User: The target is an RTX toxin-activating lysine-acyltransferase from Pseudomonadota: MENTKQVKVLTALESLGSIIFLAMNSPVHRNWLISDVETNFLPALSTGQCKIYFAGPERPIAFVTWAIVDDATHSKLLEDGITPHESKWASGKNLWFIDVVAPFGDSVMVIRDMRKNYFSGQNAYSIRRNTDGSIKRFQRWFNVR

The starting minibinder is: LKLRASGNYEVEDLKIEPNPDGKTATLRFKLRKISTGEVINAEATRPIEDIEGSEYLDVVVED

Co-folded model of the target and the binder:
């Protein structure tokens, strides 16, 4: 029996609404300036290197962004944690999960999903931040079984 | 134009069919669950201007 599922499809601006809802519920992201959305989220949207997770048609639960950067950009991220300009997001081979916005407890599931299903066999980096936006620590994700 | 699926799905075989109203189009595609390989046929209707004005669109699929 063939069933065709009716689904919702969102434009970039509609997706931004879901992303902002997630950010508002995130202790780290809720205190961002609007300009921080431009600096940190729009590169992901323009490159398409992001994914929104939904628990229902109107229930976004998580958002992840990633960049695959050259060695210079990688070193700069390790130095200051500043989101690279959009021109660098597909510049090399170093995988970074730039932002994980999962205010309802799903951040580890998101990273595991991305690594298992999209970037299998790759090492990755991410930044864990305090609520004031400062770097708490860098995380390294090794593709080890 | 690319479709990006939420959760552990991939989009395959996208076809865009303008509707007779001249204002909307139907996007028809397959959603493959990455973990299982299961395929679901899916569709959505959007204004043509939203489709033509977009580099990508996000498909809402529950996780």
């Amino acid at each position: 029996m063939e069933n065709t599922k009716q689904v919702k499809v969102l434009t970039a601006l509609e997706s931004l609404g879901s992303i902002i809802f997630l950010a508002m519920n995130s202790p780290v992201h809720r205190n961002w300036l609007i300009s921080d959305v431009e600096t940190n989220f729009l590169p992901a949207l323009s490159t398409g290197q992001c994914k929104i997770y939904f628990a229902g048609p109107e229930r976004p639960i998580a958002f992840v962004t990633w960049a695959i950067v050259d060695d210079a950009t990688h070193s700069k991220l390790l130095e200051d944690g500043i989101t690279p300009h959009e021109s660098k997001w597909a510049s090399g081979k170093n995988l970074w999960f730039i932002d994980v916005v999962a205010p309802f407890g799903d951040s580890v599931m998101v990273i595991r999903d991305m690594r298992k299903n999209y970037f299998s066999g790759q090492n990755a980096y991410s930044i864990r931040r305090n609520t004031d936006g400062s770097i708490k620590r860098f995380q390294r994700w090794f593709n080890v079984r | 134009l690319k479709l990006r699926a939420s959760g552990n799905y991939e989009v395959e075989d996208l076809k865009i069919e303008p509707n007779p109203d001249g204002k909307t189009a139907t996007l028809r595609f397959k959603l493959r669950k990455i973990s299982t390989g299961e395929v679901i046929n899916a569709e959505a209707t959007r204004p043509i201007e939203d489709i033509e004005g977009s580099e990508y669109l996000d498909v809402v699929v529950e996780d």

Where do they meet?

Advisor: Two binder stretches, around positions 41–43 and 58–60, pair backbone to backbone with target K5–L10. The binder's early strands and loop reach target C50, K51 and Y118. All structures and binding changes here are computed predictions, not laboratory measurements. Each round makes swaps in the template, the best binder so far.

User: What does R4->H + S35->R + A42->K + D50->E do?

Advisor: Binder R4, A42 and D50 touch target C50, V7 and T11 respectively, while S35 grazes N117. The predicted effect is strongly negative, with no reliable pose. Lysine may suit the nonpolar target V7 poorly.

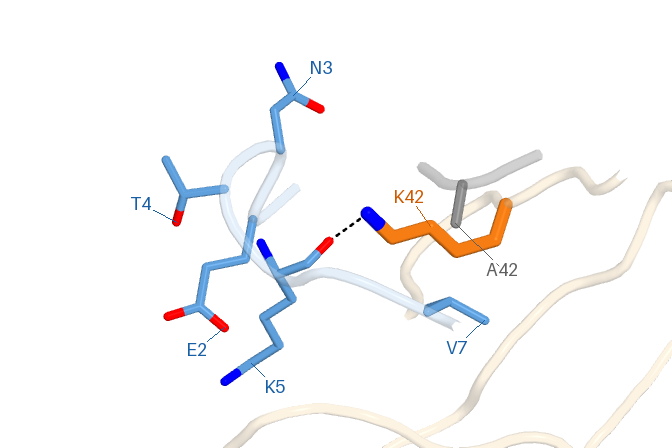
A42->K near target K5 and V7, with the old side chain gray, the new orange and the target blue. Here and below, any dashes link polar atoms that lie close in one sampled model; some don't hold up in repeat predictions, and the text doesn't count them.

User: And A5->S + N8->I + E43->K + R46->F?

Advisor: A5 and E43 hydrogen-bond to target K51 and Q6, N8 grazes Y118, and R46 forms a salt bridge with target E14. This is predicted to impair binding greatly. No dependable complex emerges, possibly in part because phenylalanine cannot keep that bridge.

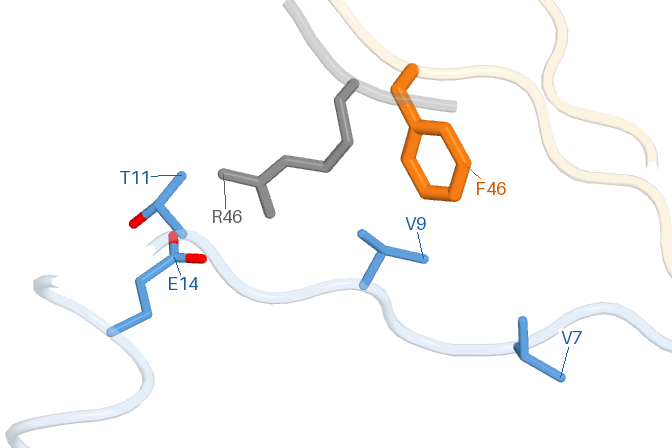
R46->F, overlaid on the earlier pose, near target V9 and E14.

User: What about L3->A + F29->Y + L57->F + D63->L?

Advisor: L3 has no steady contact, F29 and L57 cover target V7, V9 and T11, and D63 pairs with target F54. The variant is far less likely to bind, by the model. Its placement is uncertain, but larger side chains could crowd the target valines.

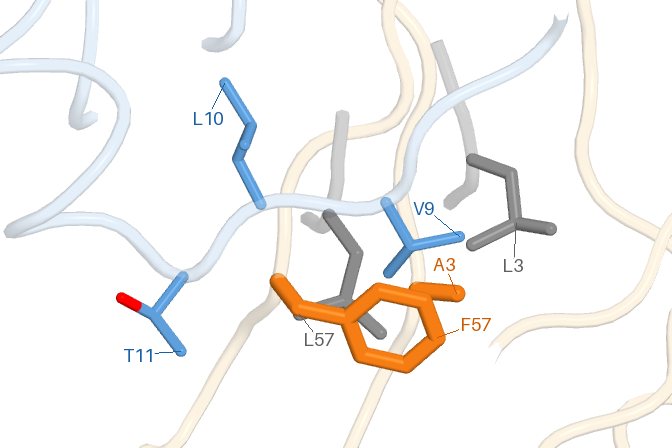
L57->F and L3->A, with target V9, L10 and T11.

User: How does R4->Q + E43->S + D58->E + V60->I fare?

Advisor: R4 touches target C50, E43 and D58 hydrogen-bond to Q6 and S15, and V60 nestles among target K8, L10, F54 and P57. The predicted effect is negative. Q4 bonds to target L45's backbone and strand pairing survives, but losing the Q6 and S15 bonds may hurt.

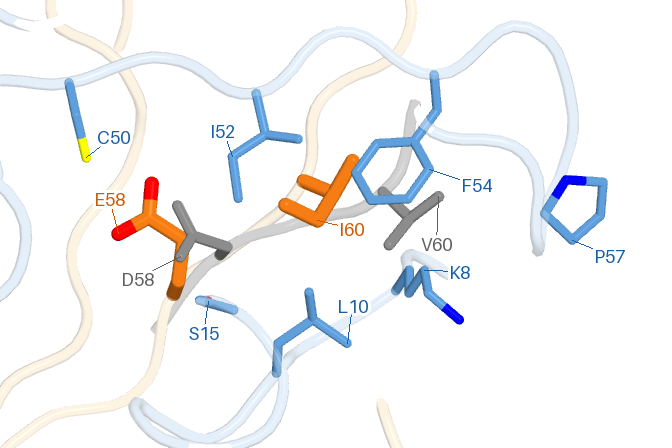
V60->I and D58->E near target L10, S15 and F54.

User: And A42->W + E55->H + L57->W + V61->F?

Advisor: A42 and L57 rest against target V7, V9 and T11, while E55 and V61 skim S46 and F54. This is predicted to impair binding severely, leaving no trustworthy pose. The tryptophans may be too bulky beside the target strand.

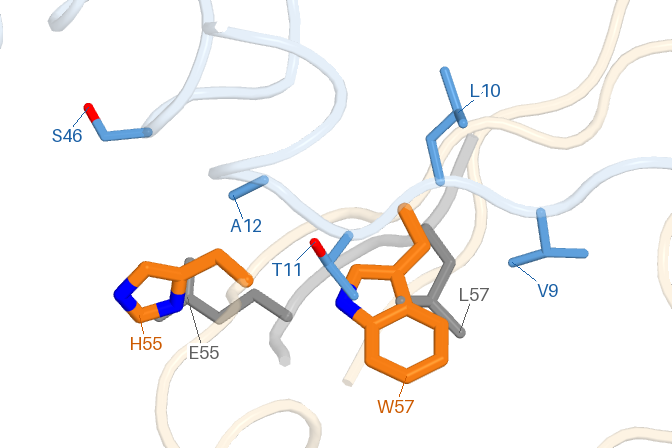
L57->W and E55->H near target V9, T11 and S46.

User: What of A5->I + L57->N + V60->L + E62->R?

Advisor: The old residues meet target K51, V9, L10 and A55 respectively, among others. The predicted effect is strongly negative. The model cannot place the binder confidently; polar asparagine is plausibly a poor cover for target V9.

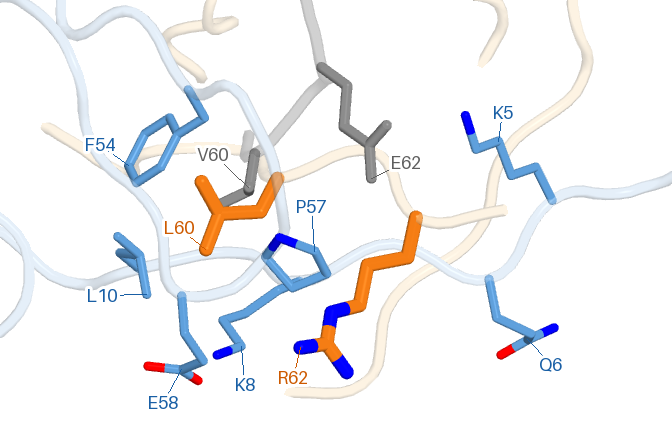
V60->L and E62->R, overlaid on the earlier pose, near target K8, L10 and F54.

User: What happens with E43->Q + Y56->D + D58->W + V60->I?

Advisor: E43 and D58 bond to target Q6 and S15, Y56 touches G48, and V60 sits against target L10 and F54. The variant is less likely to bind, by the model. W58 reaches target L45 and C50, but D56 gives up G48 and binder D50 nears the like-charged target E14, perhaps outweighing that gain.

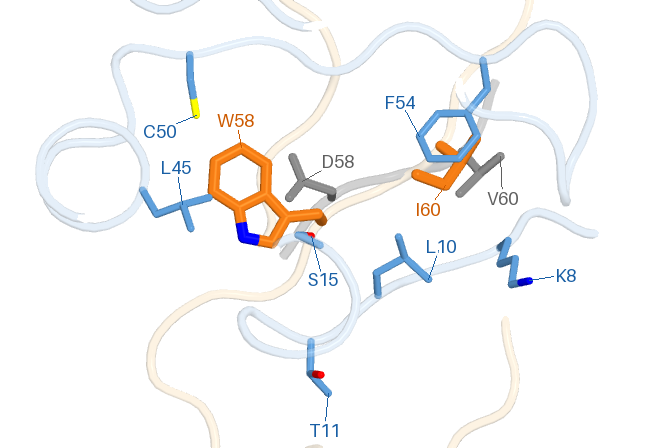
V60->I and D58->W near target L10, L45 and C50.

User: And S6->F + N41->T + E43->S + D63->S?

Advisor: S6 only brushes target K51–F54, while the others pair with the target backbone at K5, V7 and F54. This is predicted to improve binding and becomes the template. In a shifted pose, F6 lies against target L45, C50 and I52, T41 touches T4, S43 keeps its pairing, and S63 bonds to target K51 and D113. Binder G7 gains backbone bonds to target G48 and C50. Burying the ring probably helps, though no swap is isolated.

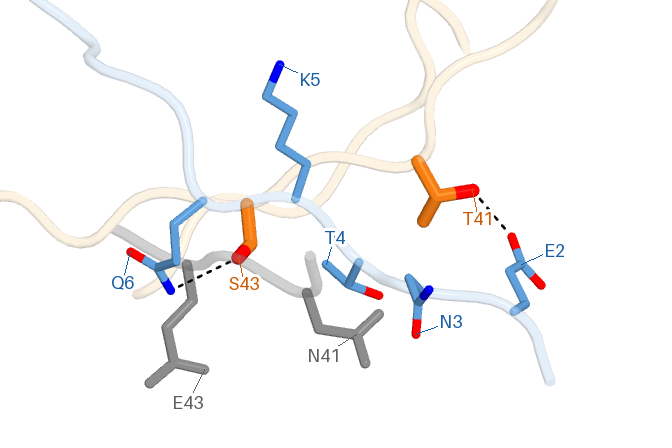
E43->S and N41->T near target T4, K5 and Q6.

User: What does F6->S + T41->N + S43->Q + D58->Y do?

Advisor: F6 covers target L45, C50 and I52, while the others pair along the target strand. The predicted effect is negative. Y58 reaches target I52, but S6 makes little contact, suggesting that the lost ring matters.

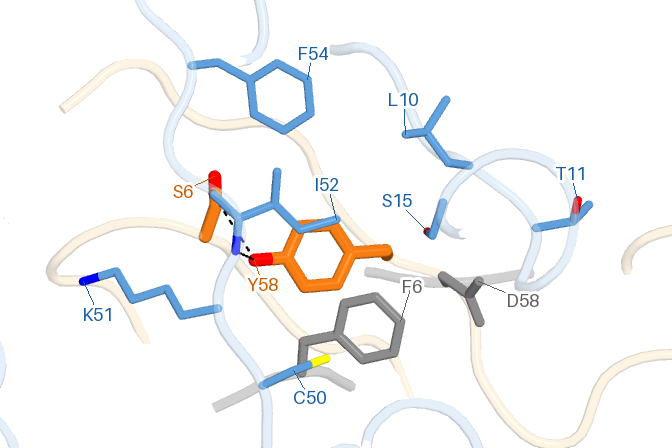
D58->Y and F6->S near target S15, C50 and I52.

User: How about R4->W + S43->M + R46->E + V60->D?

Advisor: These positions engage target L45, Q6, E14 and L10 respectively. The variant is far less likely to bind, by the model, and has no reliable pose. E46 could repel target E14, and D60 would bring charge into largely nonpolar surroundings.

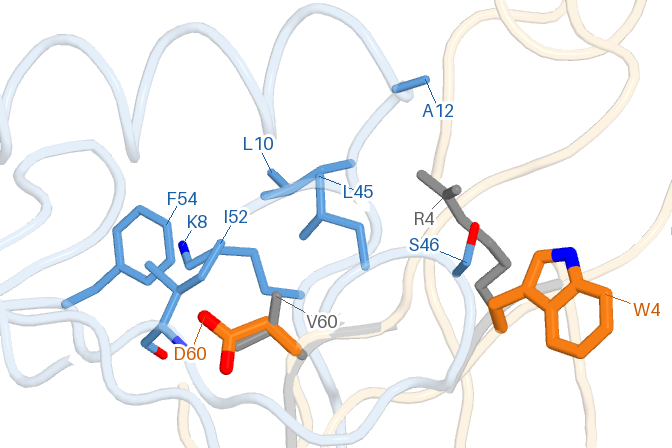
V60->D and R4->W, overlaid on the earlier pose, near target L10, L45 and F54.

User: And K33->R + T41->I + S43->A + L57->S?

Advisor: K33 and S43 hydrogen-bond to target N117 and Q6, T41 touches T4, and L57 covers target V9 and T11. This is predicted to impair binding greatly. The pose is unresolved, as in every round replacing L57, which hints that leucine's size and oiliness both count.

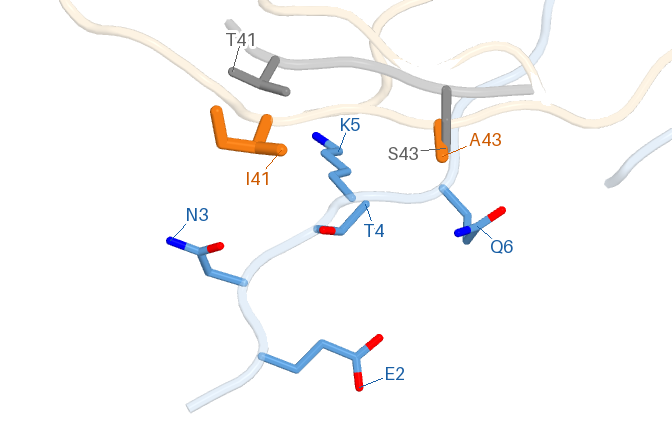
S43->A and T41->I near target T4, K5 and Q6.

User: What about A5->Q + F6->Y + F29->Q + S54->T?

Advisor: A5 and S54 graze target G48 and T11, F6 occupies the target's C50 patch, and F29 covers target V7 and V9. The predicted effect is strongly negative. No convincing complex forms, perhaps because both nonpolar contacts receive polar groups.

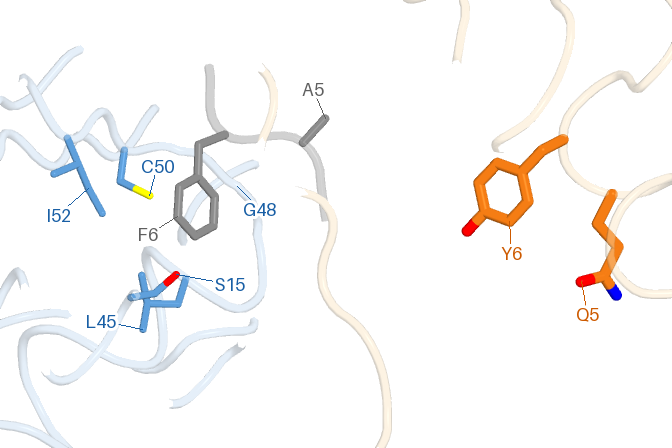
F6->Y and A5->Q, overlaid on the earlier pose, near target L45, C50 and I52.

User: And F6->S + T41->N + S43->Q + S63->D?

Advisor: F6 fills that same patch, T41 and S43 pair with the target strand, and S63 bonds to target K51 and D113. This is predicted to impair binding. The pose moves, N41 bonds to target E2 and D63 pairs with F54 again, but binder G7 loses its bonds to target G48 and C50. Removing F6 is again a plausible cause.

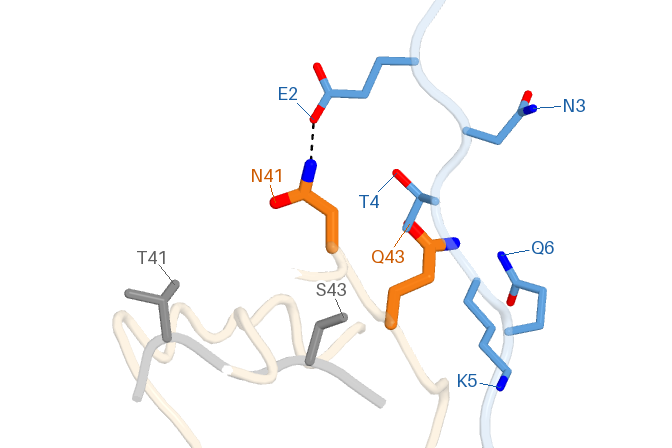
S43->Q and T41->N near target E2, T4 and Q6.

User: How does T41->N + S43->Q + V60->L + S63->E fare?

Advisor: T41, S43 and S63 start as just described, and V60 touches target K8, L10 and F54. The variant is far less likely to bind, by the model. L60 keeps those neighbours, but E63 loses serine's bonds and binder F6 slips off target I52. These contacts do not fully explain so large a drop.

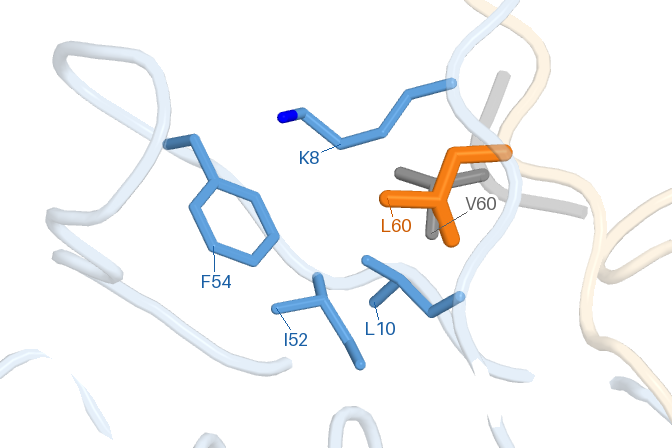
V60->L near target K8, L10 and F54.

User: What of G7->A + F29->L + D50->E + E62->L?

Advisor: G7 bonds to target G48 and C50, F29 covers V7 and V9, D50 touches T11, and E62 bonds to target K5. The predicted effect is negative. In a shifted pose, A7 meets target W66 and Y118, and L62 meets target Q6, V7 and P57. L29 hardly reaches target V7, a loss that may outweigh those gains.

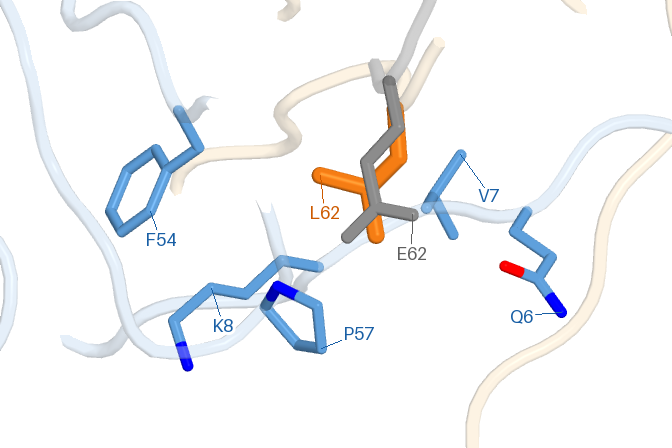
E62->L, with the old binder overlaid on the new pose, near target Q6, V7 and P57.

User: And A5->S + I34->F + S43->E + D58->F?

Advisor: A5 grazes target G48, I34 has no steady contact, and S43 and D58 hydrogen-bond to target Q6 and S15. This is predicted to improve binding greatly and becomes the template. The pose shifts, and F58 keeps its pairing with target L10 while covering A12, L45, G48 and C50. F34 meets target N117 and Y118, E43 lies along target T4 and Q6, and S5 makes no lasting contact. The added rings probably bury more surface, though their separate contributions are unknown.

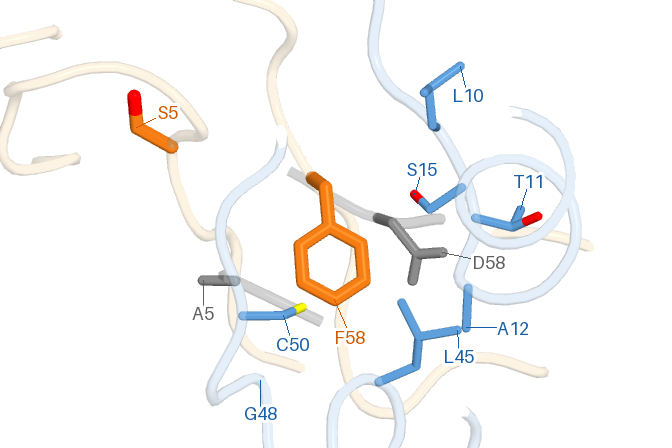
D58->F and A5->S, with target A12, L45, G48 and C50.

User: What does F6->L + G7->L + F34->H + E43->Q do?

Advisor: F6 now touches target S15, C50, K51, I52 and F54, G7 and F34 engage Y118, and E43 bonds to target Q6. The predicted effect is strongly negative. L6 keeps only target I52, Q43 drops the Q6 bond, and binder N8 loses its bonds to target K51, D113 and Y118. Although L7 and H34 still make contact, the loop around position 6 seems to fit less well.

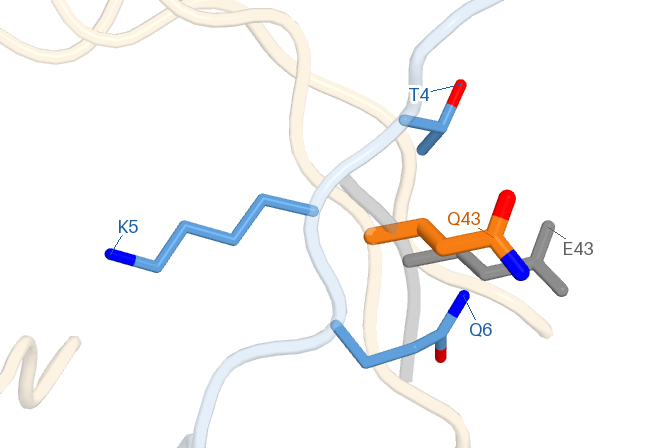
E43->Q near target T4, K5 and Q6.

User: And F29->R + F58->M + E62->G + S63->T?

Advisor: F29 covers target V7 and V9, F58 covers the target's L45 patch, and E62 and S63 lie along target Y53–G56. The variant is far less likely to bind, by the model. Its pose is uncertain, but charge beside the valines and the loss of both rings could contribute.

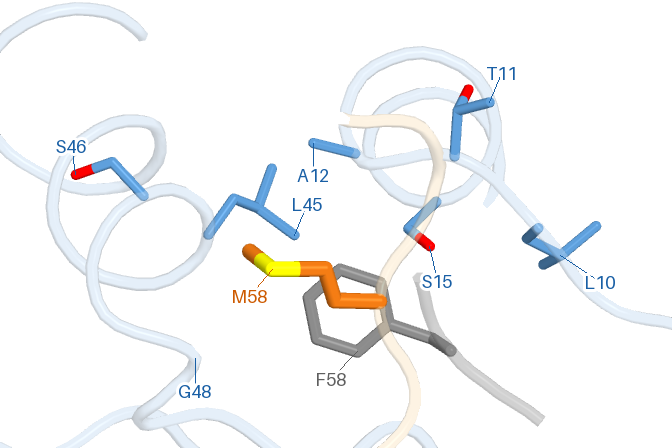
F58->M, overlaid on the earlier pose, near target A12, L45 and G48.

User: Which design is best overall, and what does this target want?

Advisor: The best predicted binder carries A5->S + S6->F + I34->F + N41->T + D58->F + D63->S: LKLRSFGNYEVEDLKIEPNPDGKTATLRFKLRKFSTGEVITAEATRPIEDIEGSEYLFVVVES

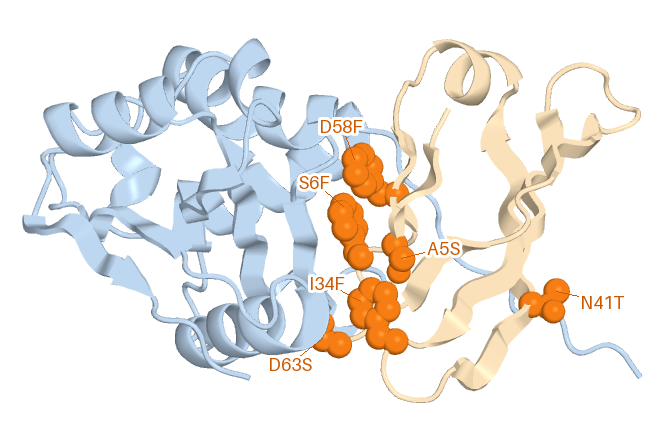
The final complex, with the target pale blue, the binder pale orange and changed side chains as orange spheres.

The predictions favor backbone pairing with target K5–L10 through binder positions 41, 43, 58 and 60, supported by nonpolar F29, L57 and V60 and a small A42. They also favor R46 opposite target E14, and glutamate or serine at 43 to bond with target Q6. Phenylalanines at 6 and 58 cover the surface around target C50, and another at 34 reaches target Y118.

Designs fare worse with charge at 29, 42 or 60, larger residues at 7 or 60, or replacements for F6, R46 or L57. An aromatic at 58 is no guarantee, since tryptophan and tyrosine both appear in losing variants. Because the swaps always come in groups, each of these preferences is an inference.